The target was a DUF952 domain-containing protein from Chlorarachniophyceae, possibly a single domain of it: MAQKQEIIYHMLEKKEWAACEGKEYYPKTYKQDGFTHATGEAKFLIKIANMFYKESKEEWVCIAIDTNKLKAEVKWEAPAPVGNKKGDESEPKVLFPHIYGPILHAEVVKVYPIVRCDKGEFLSIEGL

The starting design was a 64-residue helical minibinder: SKEEAEAFEKAAKKLKALLKEKGHDEAAEILQKVRERARENGYLFLGMLNAYLRRVYKEYILNQ

Structure prediction before any mutation:
């Protein structure tokens, strides 16, 4: 069963989003990853932010992307397997949306501020 | 899985050592913090963790 969402989420620095108005947006990680990481389920966003972005001192936002407006291809992918493991193909896997191409402002339906404490912990996403 | 988490830790340990050898102490410290947070969260998001290791390796080891 395909895990397909009408709305997917991506987190970035507020200044990055402001700087790409009228332009194609690619995250700083795009060159190395070959795609943009996004999230289909909002409940994971704060954990992801605290895992990877805690060292950033910036303000962050979460953009809600309408997959029906997005021109870039979205592939719902699991982590790449290591080795050949046969025999348990019924085991459920969580798929994450990967965006192969840029994101445009017109493709985003909402921008949510992300709340951080003074020590840098990501606490919540306002309005989400 | 437990096997995937062990593979991540082995790769991360090796990469941390390489970063320190090459003089990238700040990147090594950040990597160590990411490892600690991964452990605390039961290695949720292993795919993103492995991508993170690949990004760090490409940025600091391959781009010399």
């Amino acid at each position: 069963m395909a895990q397909k969402q009408e709305i997917i989420y991506h987190m970035l620095e507020k200044k990055e989003w402001a700087a790409c108005e009228g332009k194609e947006y690619y995250p700083k990680t795009y060159k190395q990853d070959g795609f943009t990481h996004a999230t289909g389920e909002a409940k994971f966003l704060i954990k992801i932010a605290n895992m990877f972005y805690k060292e950033s001192k910036e303000e962050w936002v979460c953009i809600a992307i309408d997959t029906n407006k997005l021109k870039a291809e979205v592939k719902w992918e699991a982590p790449a397997p290591v080795g050949n493991k046969k025999g348990d193909e019924s085991e459920p896997k969580v798929l994450f949306p990967h965006i192969y191409g840029p994101i445009l402002h017109a493709e985003v339906v909402k921008v949510y501020p992300i709340v951080r404490c003074d020590k840098g912990e990501f606490l919540s996403i306002e309005g989400l | 899985s437990k096997e995937e988490a062990e593979a991540f830790e082995k790769a991360a340990k090796k990469l941390k050592a390489l970063l320190k050898e090459k003089g990238h102490d700040e990147a090594a410290e950040i990597l160590q913090k990411v490892r600690e947070r991964a452990r605390e969260n039961g290695y949720l998001f292993l795919g993103m963790l492995n991508a993170y290791l690949r990004r760090v390796y490409k940025e600091y080891i391959l781009n010399q």

The site on the target included a hydrophobic patch (Phe44, Ile48, Met51, Phe52 and Phe96), with polar residues such as Gln32, Asp33, His37 and Glu55 around it. The binder met it mainly with its second and third helices and the loop between them. All structures and binding effects here are computed estimates that only experiments could confirm.

## Trial 1: position 37

For binding the target, lysine in place of Arg37 presumably made the binder inferior to the running best, then the starting design. This helix 2 arginine had hydrogen-bonded to the target's backbone at Asn50 and Met51, leaned on Met51 and Lys54, and formed a salt bridge with Glu55. Lysine kept only the Met51 packing, although binder Leu44 and Ala51 found new contacts. The charge was the same, so arginine's reach and forked hydrogen-bonding tip probably mattered.

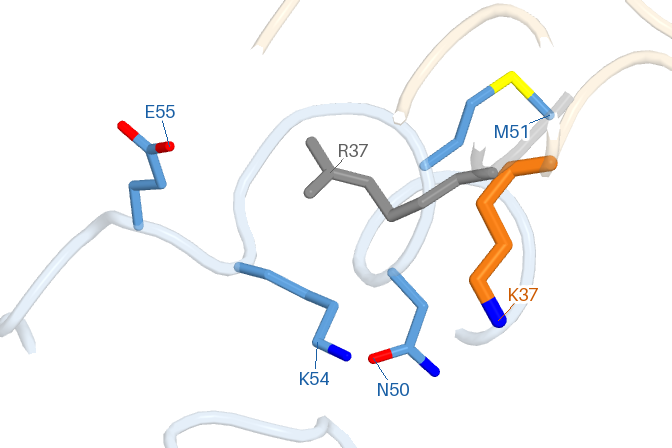
Lysine (orange) in place of Arg37 (gray), with target Asn50, Met51, Lys54 and Glu55 (blue). Throughout, dashed lines are the polar contacts of just the one model drawn; the text follows the consensus of the predictions, so the two can differ.

## Trial 2: position 38

Isoleucine in place of Ala38 produced weaker predicted binding. The alanine, in helix 2, had just grazed target Met51, and isoleucine made no lasting contact. Binder Asn41 and Leu44 picked up target Lys47, while Phe45 lost it and Leu49 lost Met51. The branched side chain may have disturbed its neighbors' packing.

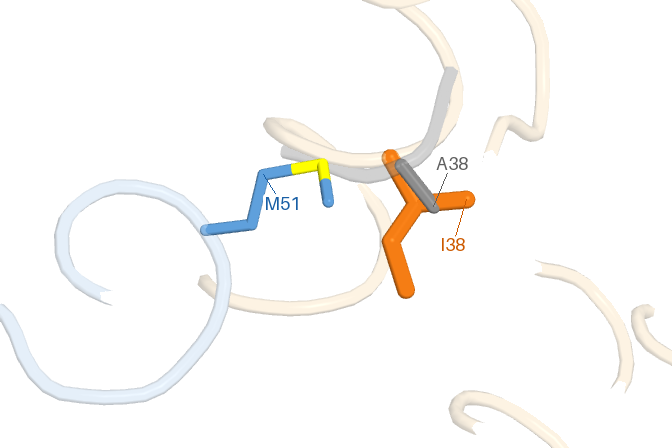
Isoleucine in place of Ala38, with target Met51.

## Trial 3: position 59

Glutamine in place of Glu59 seemed to help modelled binding greatly, and it was carried forward. The helix 3 glutamate had only brushed target Gln32, and glutamine had no stable partner, so contacts did not explain the gain. Removing a negative charge in the general vicinity of target Asp33 was one possible cause.

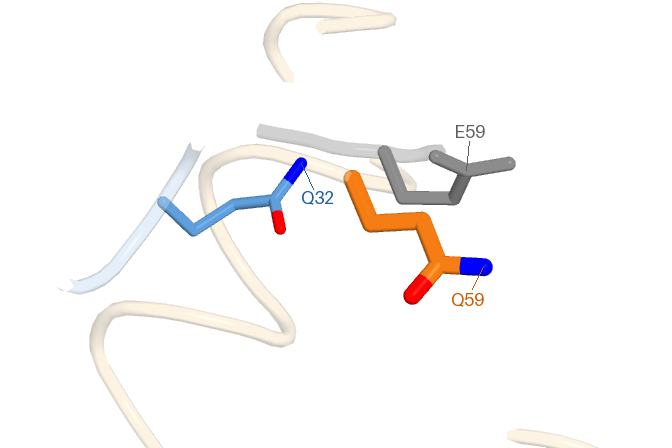
Glutamine in place of Glu59, with target Gln32.

## Trial 4: position 1

Aspartate in place of Ser1 left the binder roughly on par with the running best in predicted binding, and was not kept. The N-terminal serine's hydrogen bond to target Asp88 gave way to a faint contact with Lys85. That bond was apparently dispensable, as is common at a flexible chain end.

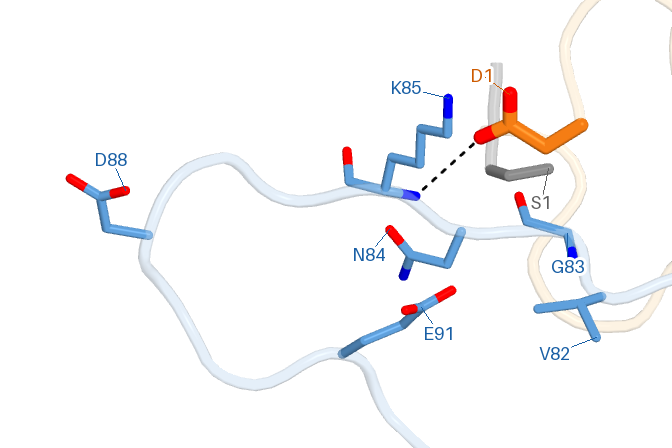
Aspartate in place of Ser1, with target residues including Lys85 and Asp88.

## Trial 5: position 55

What lysine in place of Arg55 produced was much weaker computed binding. From helix 3, arginine had rested against target Thr29 and Gln32 and made a salt bridge to Asp33. Lysine lost the bridge and hardly reached the other two. The binder shifted, its Lys58 let go of Gln32, and its Arg37 came close to the like-charged target Lys54. The arginine probably anchored this end of the interface.

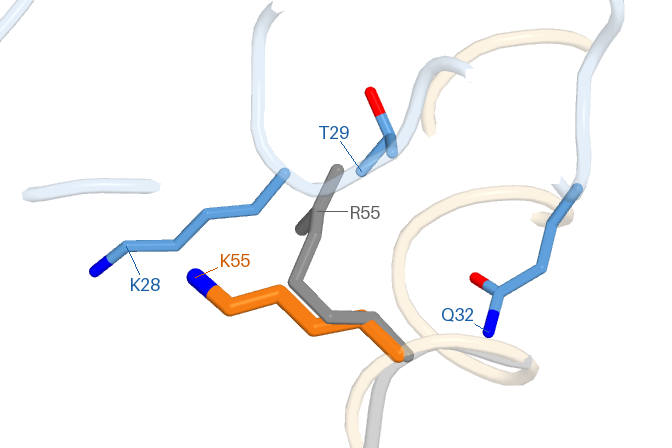
Lysine in place of Arg55, with the old binder laid onto the new pose, near target Lys28, Thr29 and Gln32.

## Trial 6: positions 11 and 48

Serine in place of Ala11, together with glutamate in place of Met48, seemed to matter little for predicted binding, and the running best stayed. Position 11, in helix 1, had no steady target contact either way. In helix 3, methionine had packed against target Ile48, Phe52 and Phe96. Glutamate kept Phe52 and hydrogen-bonded to His37, as binder Arg55 now also did. Polar bonding may have offset the lost hydrophobic contact.

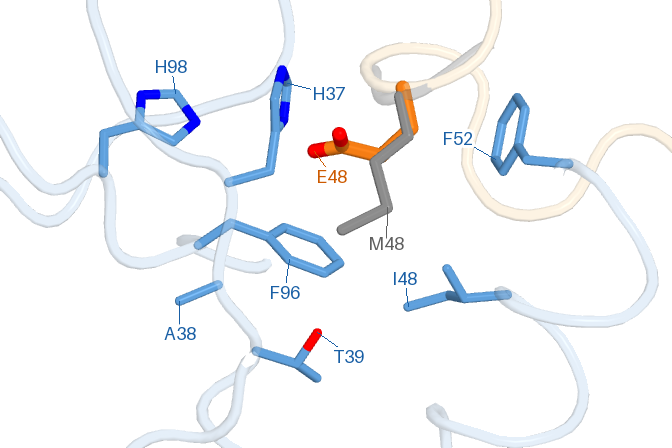
Glutamate in place of Met48, with target residues including His37, Ile48, Phe52 and Phe96.

## Trial 7: position 47

Valine in place of Gly47 made the binder far inferior to the running best in the model. The helix 3 glycine had lightly touched target Pro79, whereas valine pressed on Ala80 and the binder moved. Binder Leu44 and Met48 gained contacts, but Phe45 lost target Phe96, and Leu49 lost Met51 and Phe52. The added bulk likely levered the helix away from the hydrophobic patch.

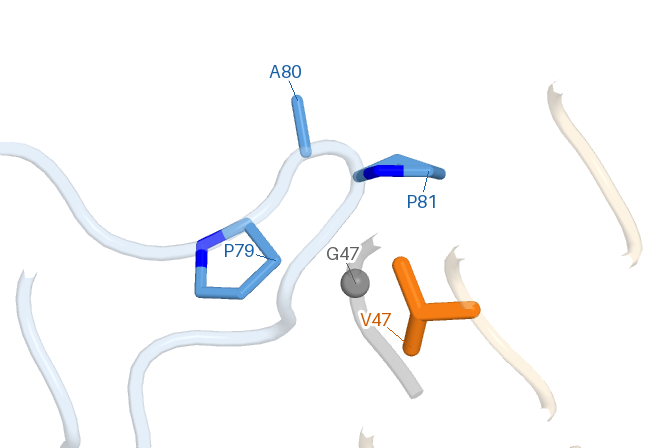
Valine in place of Gly47, with target Pro79, Ala80 and Pro81.

## Trial 8: positions 34, 50, 55 and 58

Alanine in place of Val34, phenylalanine in place of Asn50, aspartate in place of Arg55 and glutamate in place of Lys58 together gave much weaker predicted binding. The variant could not be placed reliably on the target, so its contacts were unknown. Val34 had packed against target Phe52, Asn50 against Val82, and the two basic residues had held the Gln32 and Asp33 region. Putting acids near Asp33 was a plausible problem, but no single change could be blamed.

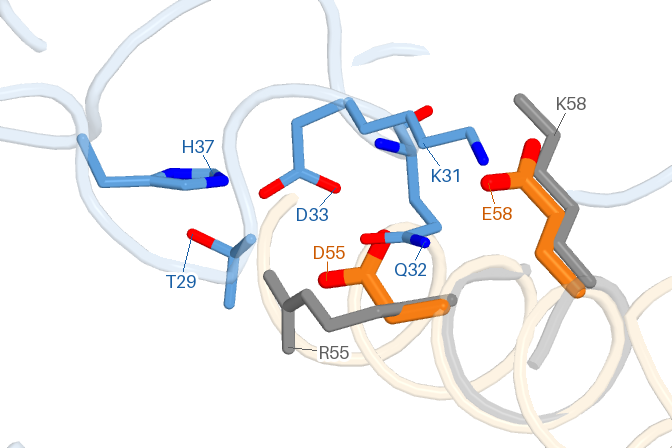
Aspartate in place of Arg55 and glutamate in place of Lys58, laid onto the earlier pose, near target Thr29, Gln32 and Asp33.

## Trial 9: positions 1 and 4

Lysine in place of Ser1, with glutamine in place of Glu4, seemed to hurt computed binding. Neither new residue held the target. Lost were serine's hydrogen bond to target Asp88 and the helix 1 glutamate's salt bridge to Lys93, though that glutamate had also sat unfavorably near Asp88. Since serine had been replaceable in trial 4, the missing bridge or the added positive charge looked the likelier cause.

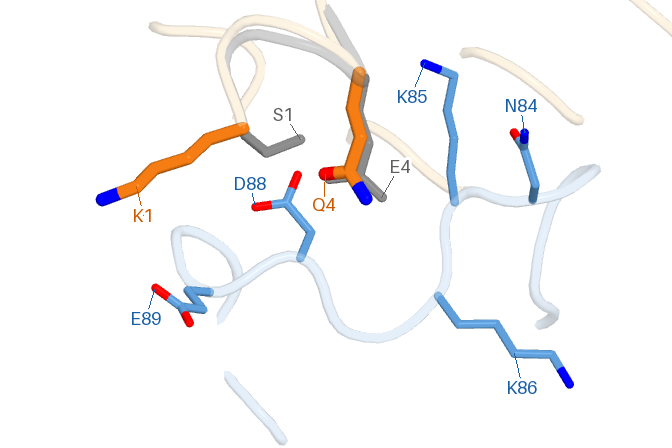
Lysine in place of Ser1 and glutamine in place of Glu4, with the old binder laid onto the new pose, near target Lys85, Asp88 and Glu89.

## Trial 10: position 30

With aspartate in place of Ile30, the binder was predicted to be far inferior to the running best. The helix 2 isoleucine had lain against target Glu55. Aspartate swapped that packing for a negative charge beside another, and probably repelled the very residue that binder Arg37 paired with.

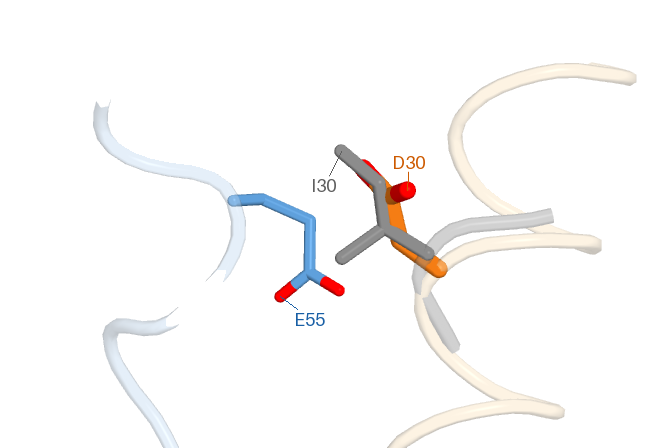
Aspartate in place of Ile30, with target Glu55.

## Trial 11: positions 51 and 54

Isoleucine in place of Ala51 and lysine in place of Arg54, both in helix 3, produced tighter predicted binding and joined the running best. Alanine had scarcely reached target Asp33 and His37, while isoleucine settled against the rings of His37 and Pro79. Arginine had skimmed Ala80 and Val82, and lysine made no steady contact. Filling the space at position 51 was the likelier explanation, though neither change was tried alone.

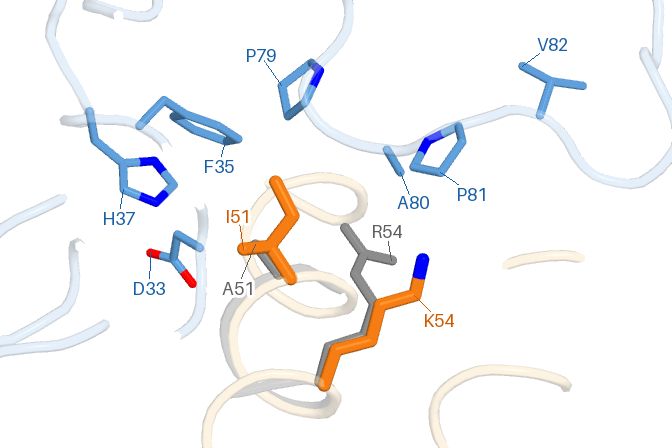
Isoleucine in place of Ala51 and lysine in place of Arg54, with target residues including His37, Pro79 and Val82.

## Trial 12: positions 11, 34, 48 and 51

Serine in place of Ala11, leucine in place of Val34, glutamate in place of Met48 and leucine in place of Ile51 jointly seemed to help modelled binding, and all were carried forward. Ser11 stayed out of the interface. Leu34, in helix 2, packed against target Phe52, which valine had only grazed in the preceding design. Leu51 kept His37 and Pro79 and added Phe35. Glu48 gave up target Ile48 but retained Phe52 and Phe96 and hydrogen-bonded to His37 and His98. Binder Arg55 also drew against Asp33, and Gln59 against Gln32.

The serine and glutamate had been about neutral as a pair in trial 6, so the gain may have come from the leucines, or from a better fit of glutamate alongside them.

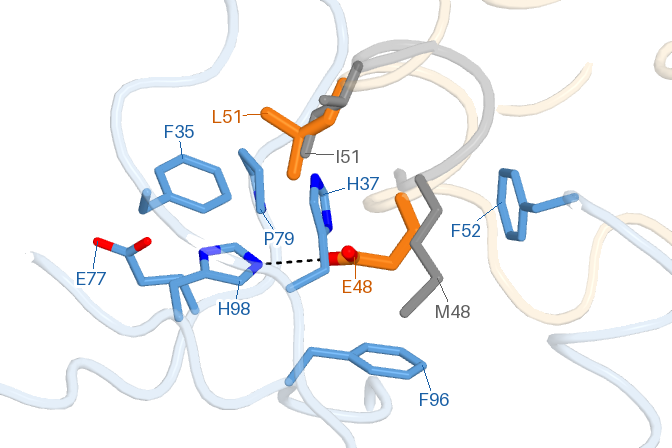
Glutamate in place of Met48 and leucine in place of Ile51, with target residues including Phe35, His37, Phe52 and His98.

## Trial 13: positions 37 and 38

Lysine in place of Arg37, combined with asparagine in place of Ala38, left the binder far inferior to the running best in predicted binding. No trustworthy arrangement of the complex emerged. The pair removed arginine's bonds to the target backbone and Glu55 and enlarged the residue beside target Met51. Both positions had been sensitive before, so both may have contributed.

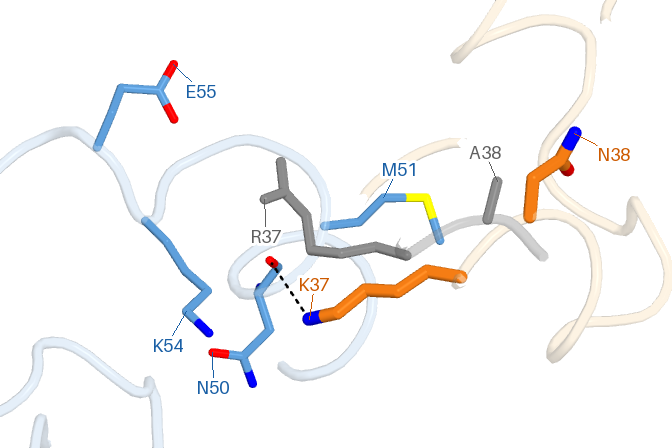
Lysine in place of Arg37 and asparagine in place of Ala38, with target Asn50, Met51, Lys54 and Glu55.

## Trial 14: position 3

Tyrosine in place of Glu3 produced essentially unaltered computed binding and was not kept. The helix 1 glutamate had no regular partner on the target, and the ring merely brushed Lys85, presumably burying too little surface to count.

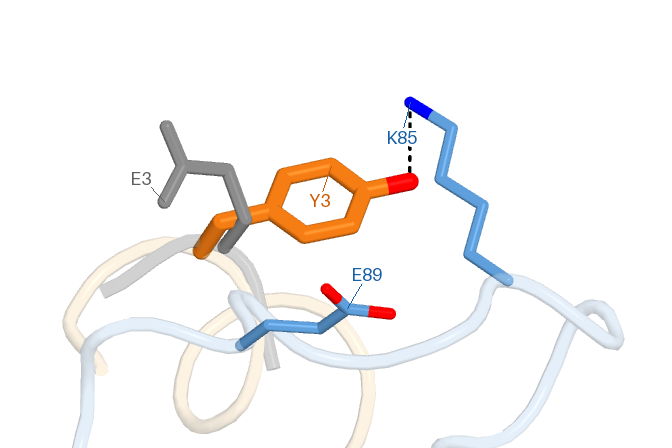
Tyrosine in place of Glu3, with target Lys85 and Glu89.

## Trial 15: position 3

Aspartate in place of Glu3 seemed not to matter for predicted binding, so glutamate stayed. Neither acid held on to the target. Together with the tyrosine result, this suggested a tolerant position outside the working interface.

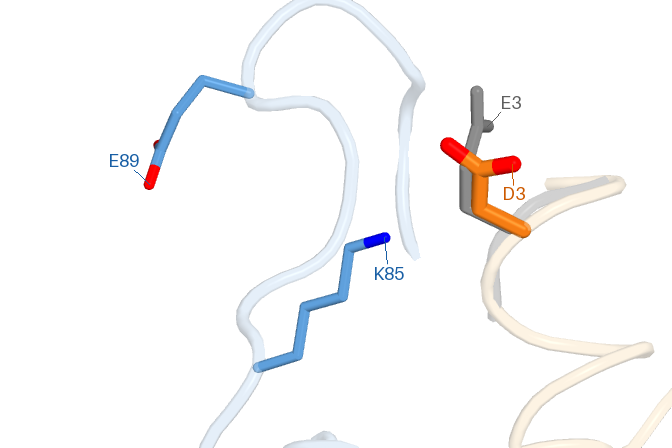
Aspartate in place of Glu3, with target Lys85 and Glu89.

## Trial 16: position 44

Tryptophan in place of Leu44 made the binder inferior to the running best in modelled binding. This loop leucine had made only glancing contact with target Lys47. Tryptophan packed against both Phe44 and Lys47, but binder Glu48 lost its hydrogen bond to target His98. Accommodating the large ring may have cost more than its packing returned.

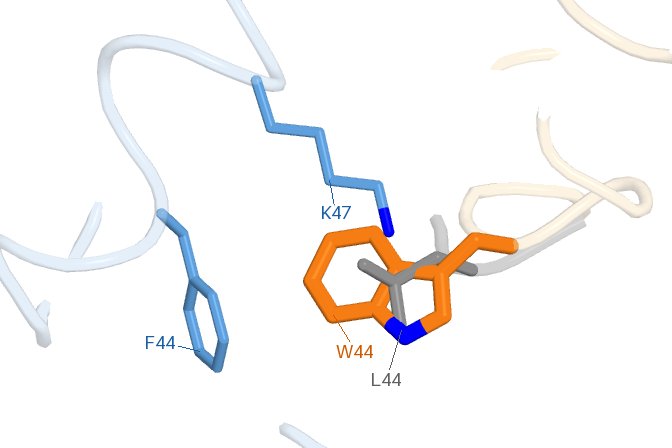
Tryptophan in place of Leu44, with target Phe44 and Lys47.

## The best design and what the target wants

The best design overall came from trial 12: SKEEAEAFEKSAKKLKALLKEKGHDEAAEILQKLRERARENGYLFLGELNLYLKRVYKQYILNQ

It differed from the start by Ser11, Leu34, Glu48, Leu51, Lys54 and Gln59. Its predicted binding was far better, and its interface was modelled with confidence.

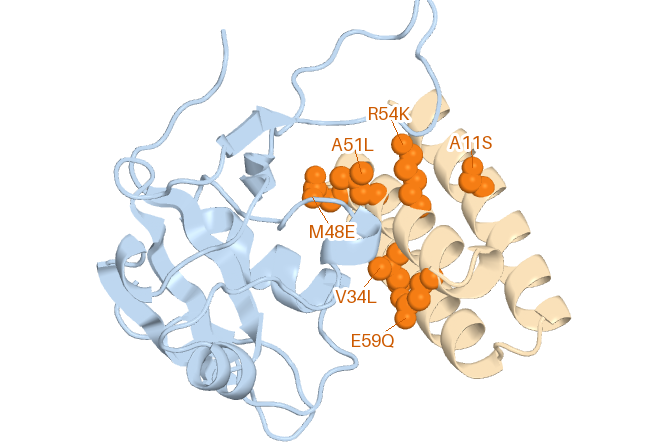
The final complex, with the target pale blue, the binder pale orange and side chains that differ from the start as orange spheres.

The predictions favored a hydrophobic center between two arginine anchors. Binder Leu34, Phe45, Leu49 and Tyr52 covered the target's patch around Phe52, and a larger aliphatic residue at binder position 51 fitted against target His37 and Pro79. Position 48 accepted methionine or a glutamate bonded to the target's histidines. At the edges, binder Arg37 held the target's Asn50 and Met51 backbone and Glu55, with nonpolar Ile30 alongside, while Arg55 paired with target Asp33 and Lys58 held Gln32. Neutral glutamine was strongly preferred to glutamate at binder position 59.

The predictions argued against lysine at either anchor, against acids near target Asp33 or Glu55, and against extra bulk at binder Ala38, Gly47 or Leu44. Single changes at binder positions 1 and 3 made little difference, but altering Ser1 and Glu4 together carried a predicted cost.